Engineer: The target is an AA1-like domain-containing protein from Pleosporales.

Target sequence: MQFSTILASTVLAFATGITAAPTPGQVTLRIFNDQSGINSEATIAADGKPNYITTIFANTAIGNAGFVGTSAQLVQFSDTTKCTLVNQNGWNWTIELDGRSKNFADLDGDVTKPIPTWIGGFTFQCSQA

Starting minibinder: SEAEESAKLLQKVMDAAMKALKEGKTPEEAKKAAQKIAKENATKEQREIFKEAVNALLSQYPGEPQDFEWDFSDS

Here is the predicted structure of the unmutated complex.
Amino acid sequence: MQFSTILASTVLAFATGITAAPTPGQVTLRIFNDQSGINSEATIAADGKPNYITTIFANTAIGNAGFVGTSAQLVQFSDTTKCTLVNQNGWNWTIELDGRSKNFADLDGDVTKPIPTWIGGFTFQCSQA
Amino acid sequence: SEAEESAKLLQKVMDAAMKALKEGKTPEEAKKAAQKIAKENATKEQREIFKEAVNALLSQYPGEPQDFEWDFSDS
Repeated sequence: MQFSTILASTVLAFATGITAAPTPGQVTLRIFNDQSGINSEATIAADGKPNYITTIFANTAIGNAGFVGTSAQLVQFSDTTKCTLVNQNGWNWTIELDGRSKNFADLDGDVTKPIPTWIGGFTFQCSQA
Repeated sequence: SEAEESAKLLQKVMDAAMKALKEGKTPEEAKKAAQKIAKENATKEQREIFKEAVNALLSQYPGEPQDFEWDFSDS
């Protein structure tokens, strides 16, 4: 009988209480430097909290080469993922990325002049749903 | 670690350049501010890496390509 799952219904009630603290999903960002050919990735929790680029890329090819990039790509995400890269260097501007329509962006803000961008002062944050 | 210490030194170099730019100084003056810190603290290998970061910053602010070399001749 399907209601031999009455124990399962009781388990669902307990599971609801037990699983009330869901684990945030993960998002992986790849940063490219098209002038040097270097790229590397960093993974964060999609919990809305800011992550310093200097922290999450510190021991990666991009970080070891000085945190210079030309473009950014979401490479692990969901359809509801929404992210920003925020320039904190006193000329504040924001690059928006999402899992549905814009999972790639140039960092320099002017695609006709591919100027490398120092991203060491940036933060990266994501949420989903 | 060595990567973390290098990143911290790079931040100091870049902060000096950014401070100069925010005060309305020229890209050359900002480069000189960064250069002083790099000369005093960076290894030869680090200086090449830091030069690329400074050139990227100075190219973005004021938004024209910069290709500075370090100039330690006035030391």

Analyst: All structures and binding outcomes here come from prediction, not measurement.

Engineer: Is binding worse or better with p.Ala3Leu in the binder?

Analyst: Predicted to be worse. In the binder's first helix, Ala3 grazes target Ala58, Asn59 and Asn64. Leucine settles against Asn64, but binder Ala7 loses target Phe67, which may outweigh that gain.

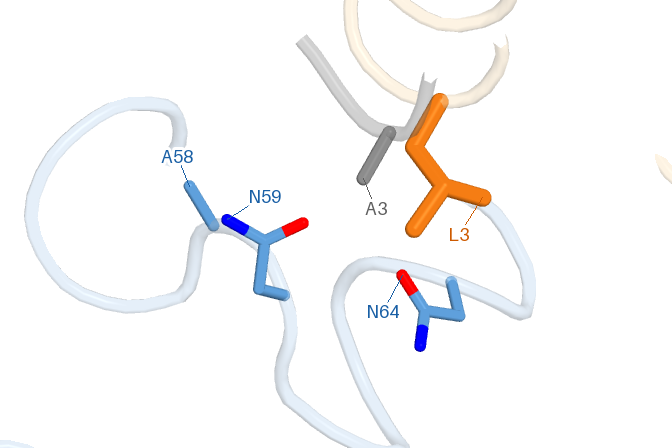
Binder p.Ala3Leu near target Ala58, Asn59 and Asn64, with the old side chain gray, the new one orange and target residues blue. In every panel, a dashed line is a polar contact in that particular model; only those that persist from model to model count as bonds in the text.

Engineer: Is the p.Met14Phe mutant a better binder than the starting design?

Analyst: No, it is predicted to be far poorer. Binder Met14, in helix 1, rests against target Trp118. With phenylalanine, no reliable binding arrangement emerges, suggesting that a rigid ring cannot fit where flexible methionine does.

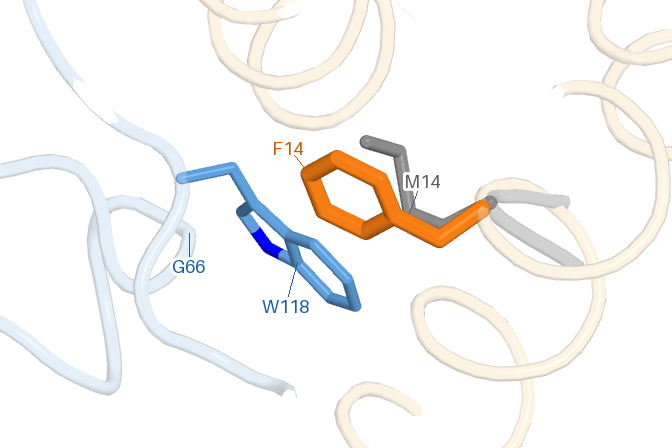
Binder p.Met14Phe, overlaid on the earlier pose, near target Gly66 and Trp118.

Engineer: Do p.Glu4Leu, p.Met14Ile and p.Leu57Phe improve recognition of the target?

Analyst: No, predicted recognition is about the same, so the starting design stays. Binder Ile14 keeps target Trp118, and binder Leu10 gains it. In helix 3, Phe57 lies against target Asn89 and Trp118, where leucine only grazed Trp118. Losses may offset this: binder Met18 leaves Trp118, and binder Lys22 loses target Trp91 and its hydrogen bond to the Asn89 backbone.

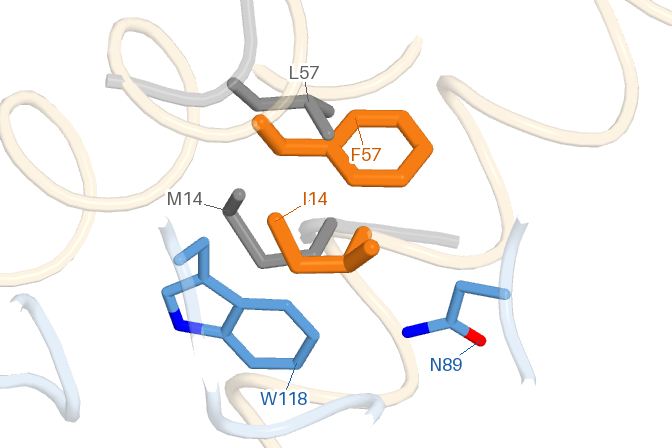
Binder p.Leu57Phe and p.Met14Ile near target Asn89 and Trp118.

Engineer: Is binding worse or better with p.Gln11Phe, p.Met18Ser and p.Ile49Val?

Analyst: Far worse, by prediction. Binder Phe11 gains packing against target Trp118, and Val49 keeps target Ala65. However, binder Ser18 hardly reaches the target, whereas methionine covered its Asn89, Trp91 and Trp118. Losing that hydrophobic cover is a plausible cause, though no substitution is isolated.

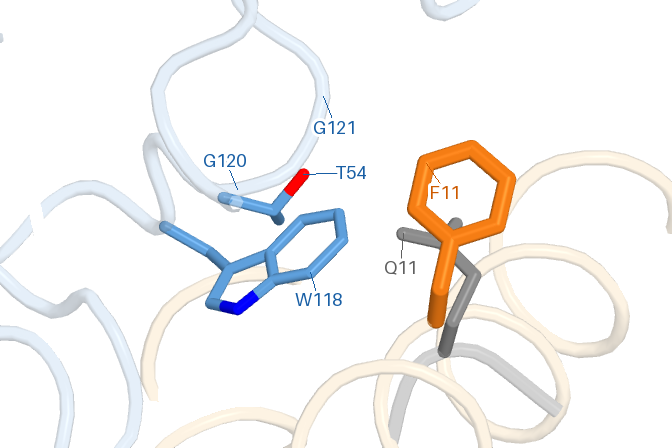
Binder p.Gln11Phe near target Thr54, Trp118, Gly120 and Gly121.

Engineer: Does the mutant with p.Met14Ile, p.Glu52Tyr and p.Leu57Phe bind better than the starting design?

Analyst: Yes, it is the better predicted binder, and all three carry forward. In binder helix 3, Glu52 only brushes target Val68; tyrosine lies against it and hydrogen-bonds to target Asn33 and Gln35. Binder Ile14 keeps target Trp118, and Phe57 meets target Trp91 and Trp118, although binder Met18, Leu21 and Lys22 lose contacts. The earlier mutant sharing Ile14 and Phe57 only drew level, which points to tyrosine's ring and hydroxyl suiting this partly polar patch. That mutant also carried p.Glu4Leu, so the comparison is imperfect.

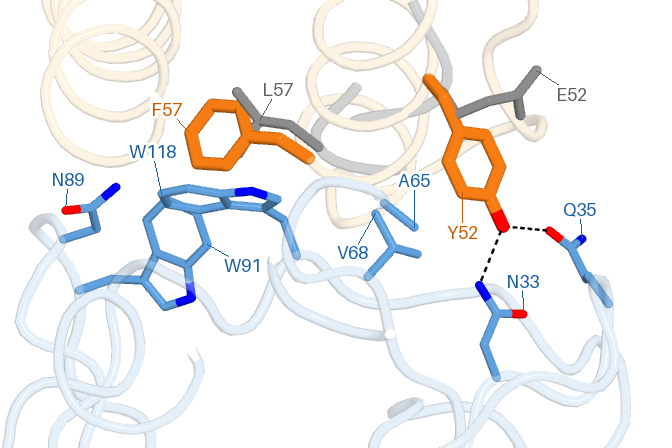
Binder p.Glu52Tyr and p.Leu57Phe near target Asn33, Gln35, Val68, Trp91 and Trp118.

Engineer: Do p.Ile49Val, p.Tyr52Ser and p.Ala53Phe improve recognition?

Analyst: No, predicted recognition worsens sharply, with no dependable complex. Serine is probably too short for binder Tyr52's hydrogen bonds, while phenylalanine may crowd target Gly66, Val68 and Trp118, which binder Ala53 skims. Their effects cannot be separated here.

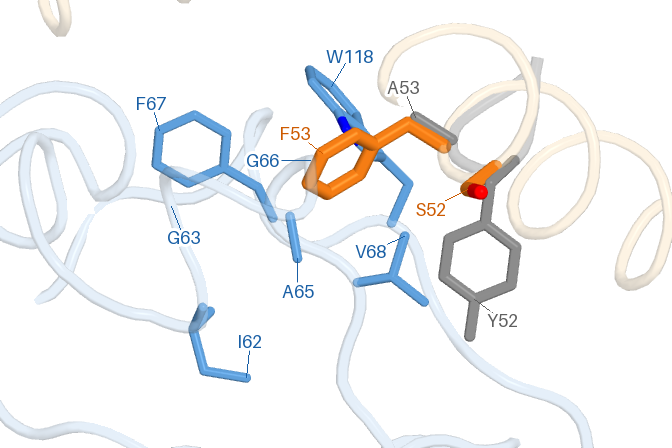
Binder p.Tyr52Ser and p.Ala53Phe, overlaid on the earlier pose, near target Gly66, Val68 and Trp118.

Engineer: Is binding worse or better with p.Ile14Leu?

Analyst: Worse, as modelled. Both side chains meet target Trp118, but binder Gln60 loses target Trp93. Leucine's different branching may shift how the helices sit.

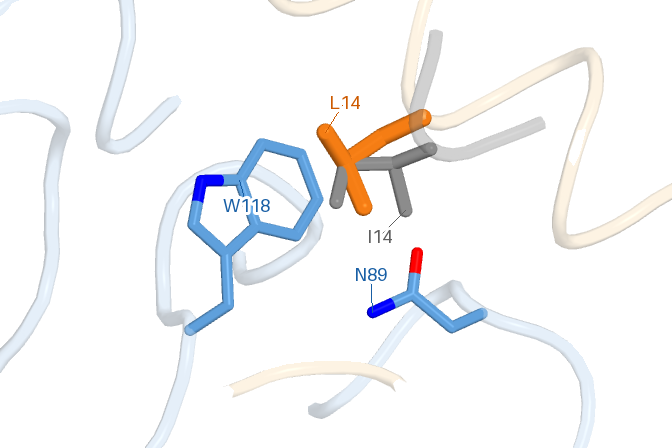
Binder p.Ile14Leu near target Asn89 and Trp118.

Engineer: Is the p.Ala53Tyr mutant a better binder than the best design so far?

Analyst: No, it is expected to be much poorer, and it cannot be placed with confidence. The gap between binder helix 3 and target Gly66, Val68 and Trp118 apparently accepts a methyl group but not a ring.

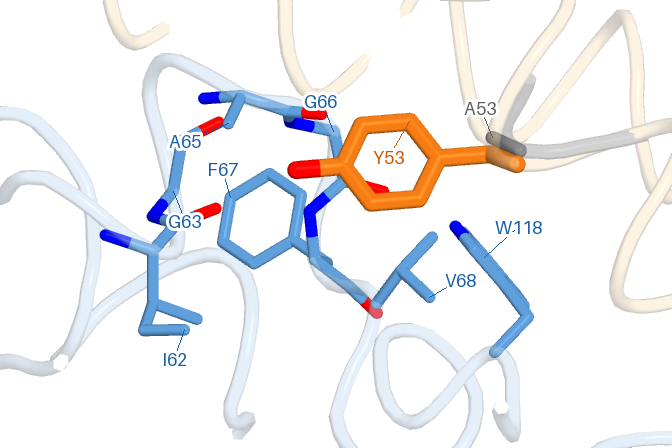
Binder p.Ala53Tyr, overlaid on the earlier pose, near target Gly66, Val68 and Trp118.

Engineer: Do p.Ser1Asp, p.Gln11Met and p.Tyr61Leu improve recognition?

Analyst: No, computed recognition worsens. Binder Met11 keeps target Trp118 and adds Thr54, Leu61 keeps target Trp91, and the binder's first residue loses a faint touch on target Asn59. These contacts do not clearly explain the decline.

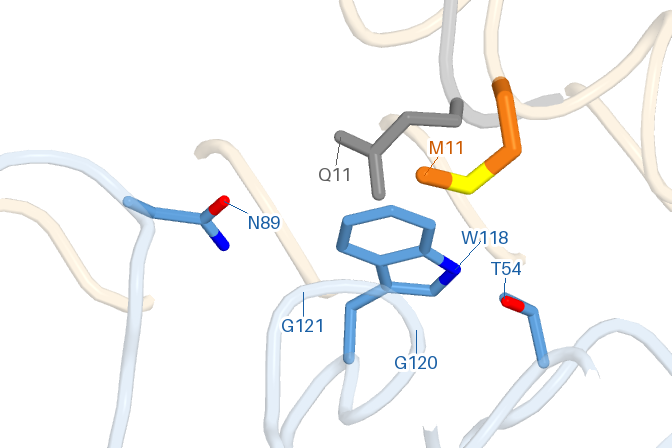
Binder p.Gln11Met near target Thr54, Asn89 and Trp118.

Engineer: Is binding worse or better with p.Ala7Gln, p.Ile49Met and p.Gln60Leu?

Analyst: Predicted to be far worse, despite added contacts. Binder Gln7 hydrogen-bonds to the target backbone at Ala58 and Gly63, Met49 adds target Gly66, and Leu60 retains target Trp91, Trp93 and Thr117. Binder Ala3 loses target Asn59, so the larger side chains may displace helix 1, but the cause is unclear.

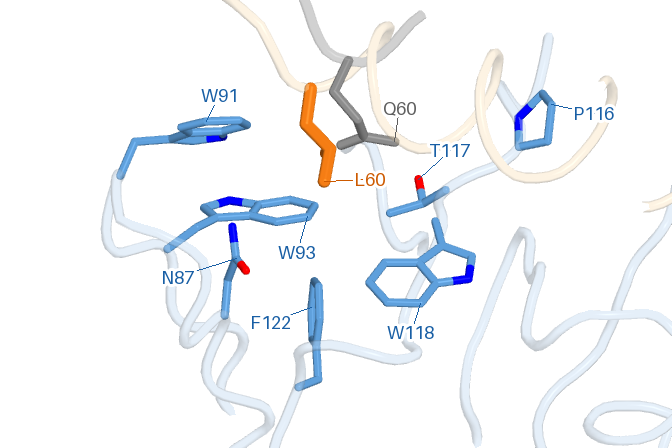
Binder p.Gln60Leu near target Trp91, Trp93 and Thr117.

Engineer: Does the mutant with p.Ile49Arg, p.Tyr52Ile and p.Ala53Val beat the best design so far?

Analyst: No, it is a far poorer binder in prediction, with no trustworthy placement. Arginine brings charge where binder Ile49 meets nonpolar target Ala65, Ile52 lacks tyrosine's hydroxyl, and valine enlarges position 53. Any of these could contribute.

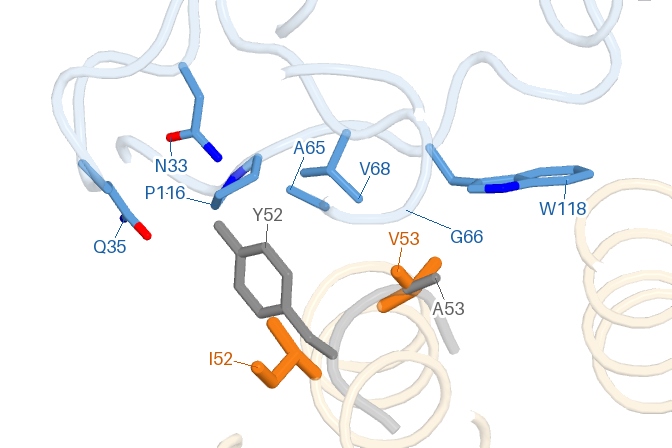
Binder p.Ala53Val and p.Tyr52Ile near target Asn33, Gln35, Val68 and Trp118.

Engineer: Do p.Gln11Asn, p.Tyr52Leu and p.Gln60Lys improve recognition?

Analyst: No, modelled recognition worsens greatly. Binder Leu52 loses the hydrogen bonds to target Asn33 and Gln35 and scarcely reaches Val68, while the shorter binder Asn11 loosens from target Trp118. Binder Lys60 trades target Trp91 for Asp108 and a hydrogen bond to Thr117, apparently without making up the difference.

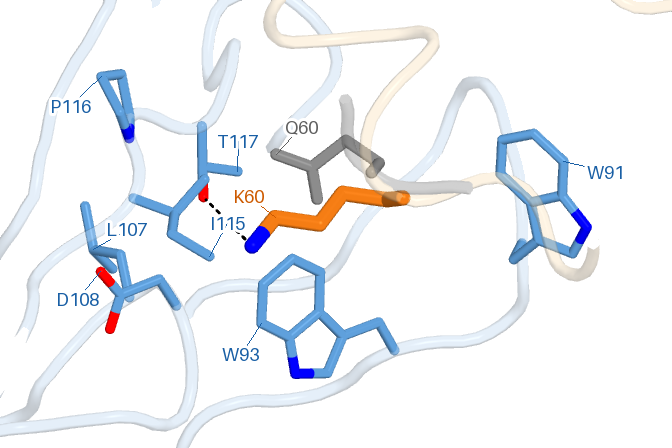
Binder p.Gln60Lys near target Trp91, Trp93, Asp108 and Thr117.

Engineer: Is binding worse or better with p.Glu4Ile, p.Leu10Tyr and p.Ala53Val?

Analyst: Much worse by prediction, and no convincing complex forms. Binder Glu4 is peripheral, but Leu10 fits against target Gly66 and Trp118, which binder Ala53 also borders. Extra bulk at either of those two positions could obstruct the fit.

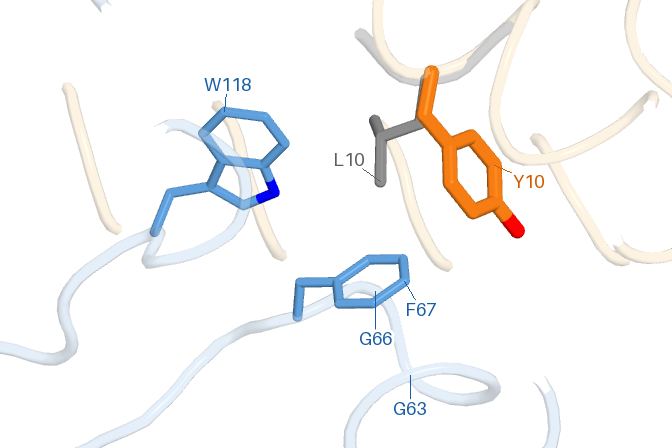
Binder p.Leu10Tyr, overlaid on the earlier pose, near target Gly66, Phe67 and Trp118.

Engineer: Is the mutant with p.Glu4Gln, p.Lys31Ser and p.Gln60Ser better than the best design so far?

Analyst: Yes, it is predicted to bind better, and all three are kept. Binder Gln4 still grazes target Ala58, and position 31 in helix 2 has no lasting target contact. Binder Ser60 keeps target Trp93 but releases Trp91 and Thr117, while binder Ala53 and Ala56 gain target Trp118 and Thr117, respectively. The smaller serine may let helix 3 settle closer, though no substitution earns sole credit.

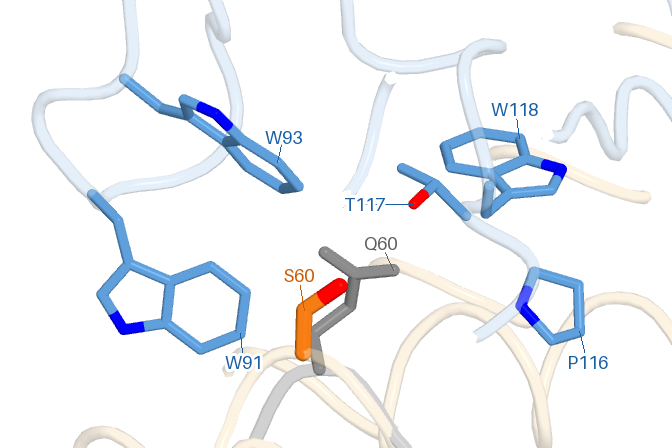
Binder p.Gln60Ser near target Trp91, Trp93, Thr117 and Trp118.

Engineer: Does p.Pro62Ala improve recognition?

Analyst: Yes, predicted recognition improves, and the substitution is kept. Neither residue steadily touches the target, yet binder Gln11 gains a hydrogen bond to target Asn89, and binder Met18 gains packing against target Trp91. Proline lacks the backbone hydrogen that helices use for bonding, so alanine may relax helix 3 and help indirectly.

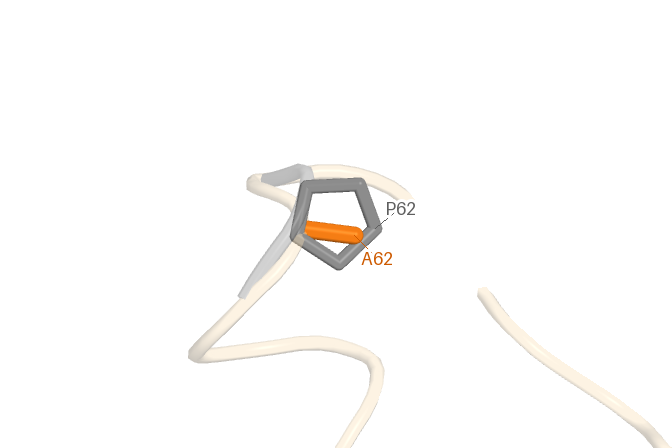
Binder p.Pro62Ala, with no target residue near enough to draw.

Engineer: Is binding worse or better with p.Ala53Ile?

Analyst: Far worse, as computed. Binder Ala53 now sits directly against target Trp118, and isoleucine leaves no credible docking. Crowding would fit every enlargement tried here: valine, isoleucine, phenylalanine and tyrosine.

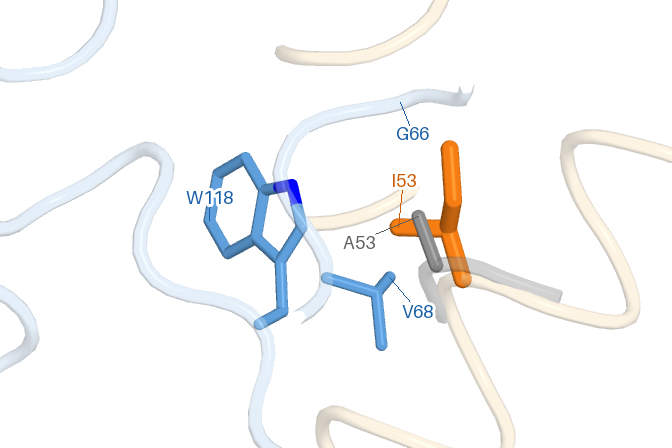
Binder p.Ala53Ile near target Gly66, Val68 and Trp118.

Engineer: Which design is best overall?

Analyst: The one carrying p.Glu4Gln, p.Met14Ile, p.Lys31Ser, p.Glu52Tyr, p.Leu57Phe, p.Gln60Ser and p.Pro62Ala. It has a confidently modelled interface and is predicted to bind far better than the start.

Final sequence: SEAQESAKLLQKVIDAAMKALKEGKTPEEASKAAQKIAKENATKEQREIFKYAVNAFLSSYAGEPQDFEWDFSDS

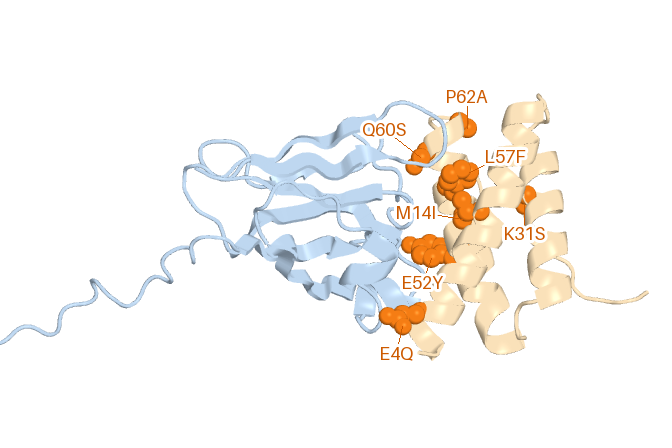
The final complex, with the target pale blue, the binder pale orange and side chains that differ from the start as orange spheres.

Engineer: What does this target want from a binder?

Analyst: The predictions favor hydrophobic cover for target Trp118 and Trp91, supplied by binder Leu10, Ile14, Met18, Phe57 and Tyr61. They also favor hydrogen-bonding side chains: binder Tyr52 for target Asn33 and Gln35, and binder Gln11 for target Asn89. Where the binder approaches closely, the favored design keeps small residues, above all Ala53, along with Ala7, Ala56 and Ser60. On the binder, the predictions argue against enlarging position 53, placing phenylalanine or leucine at 14, or keeping proline at 62. Replacing Tyr52 also looks unfavorable, although that evidence comes only from combined substitutions.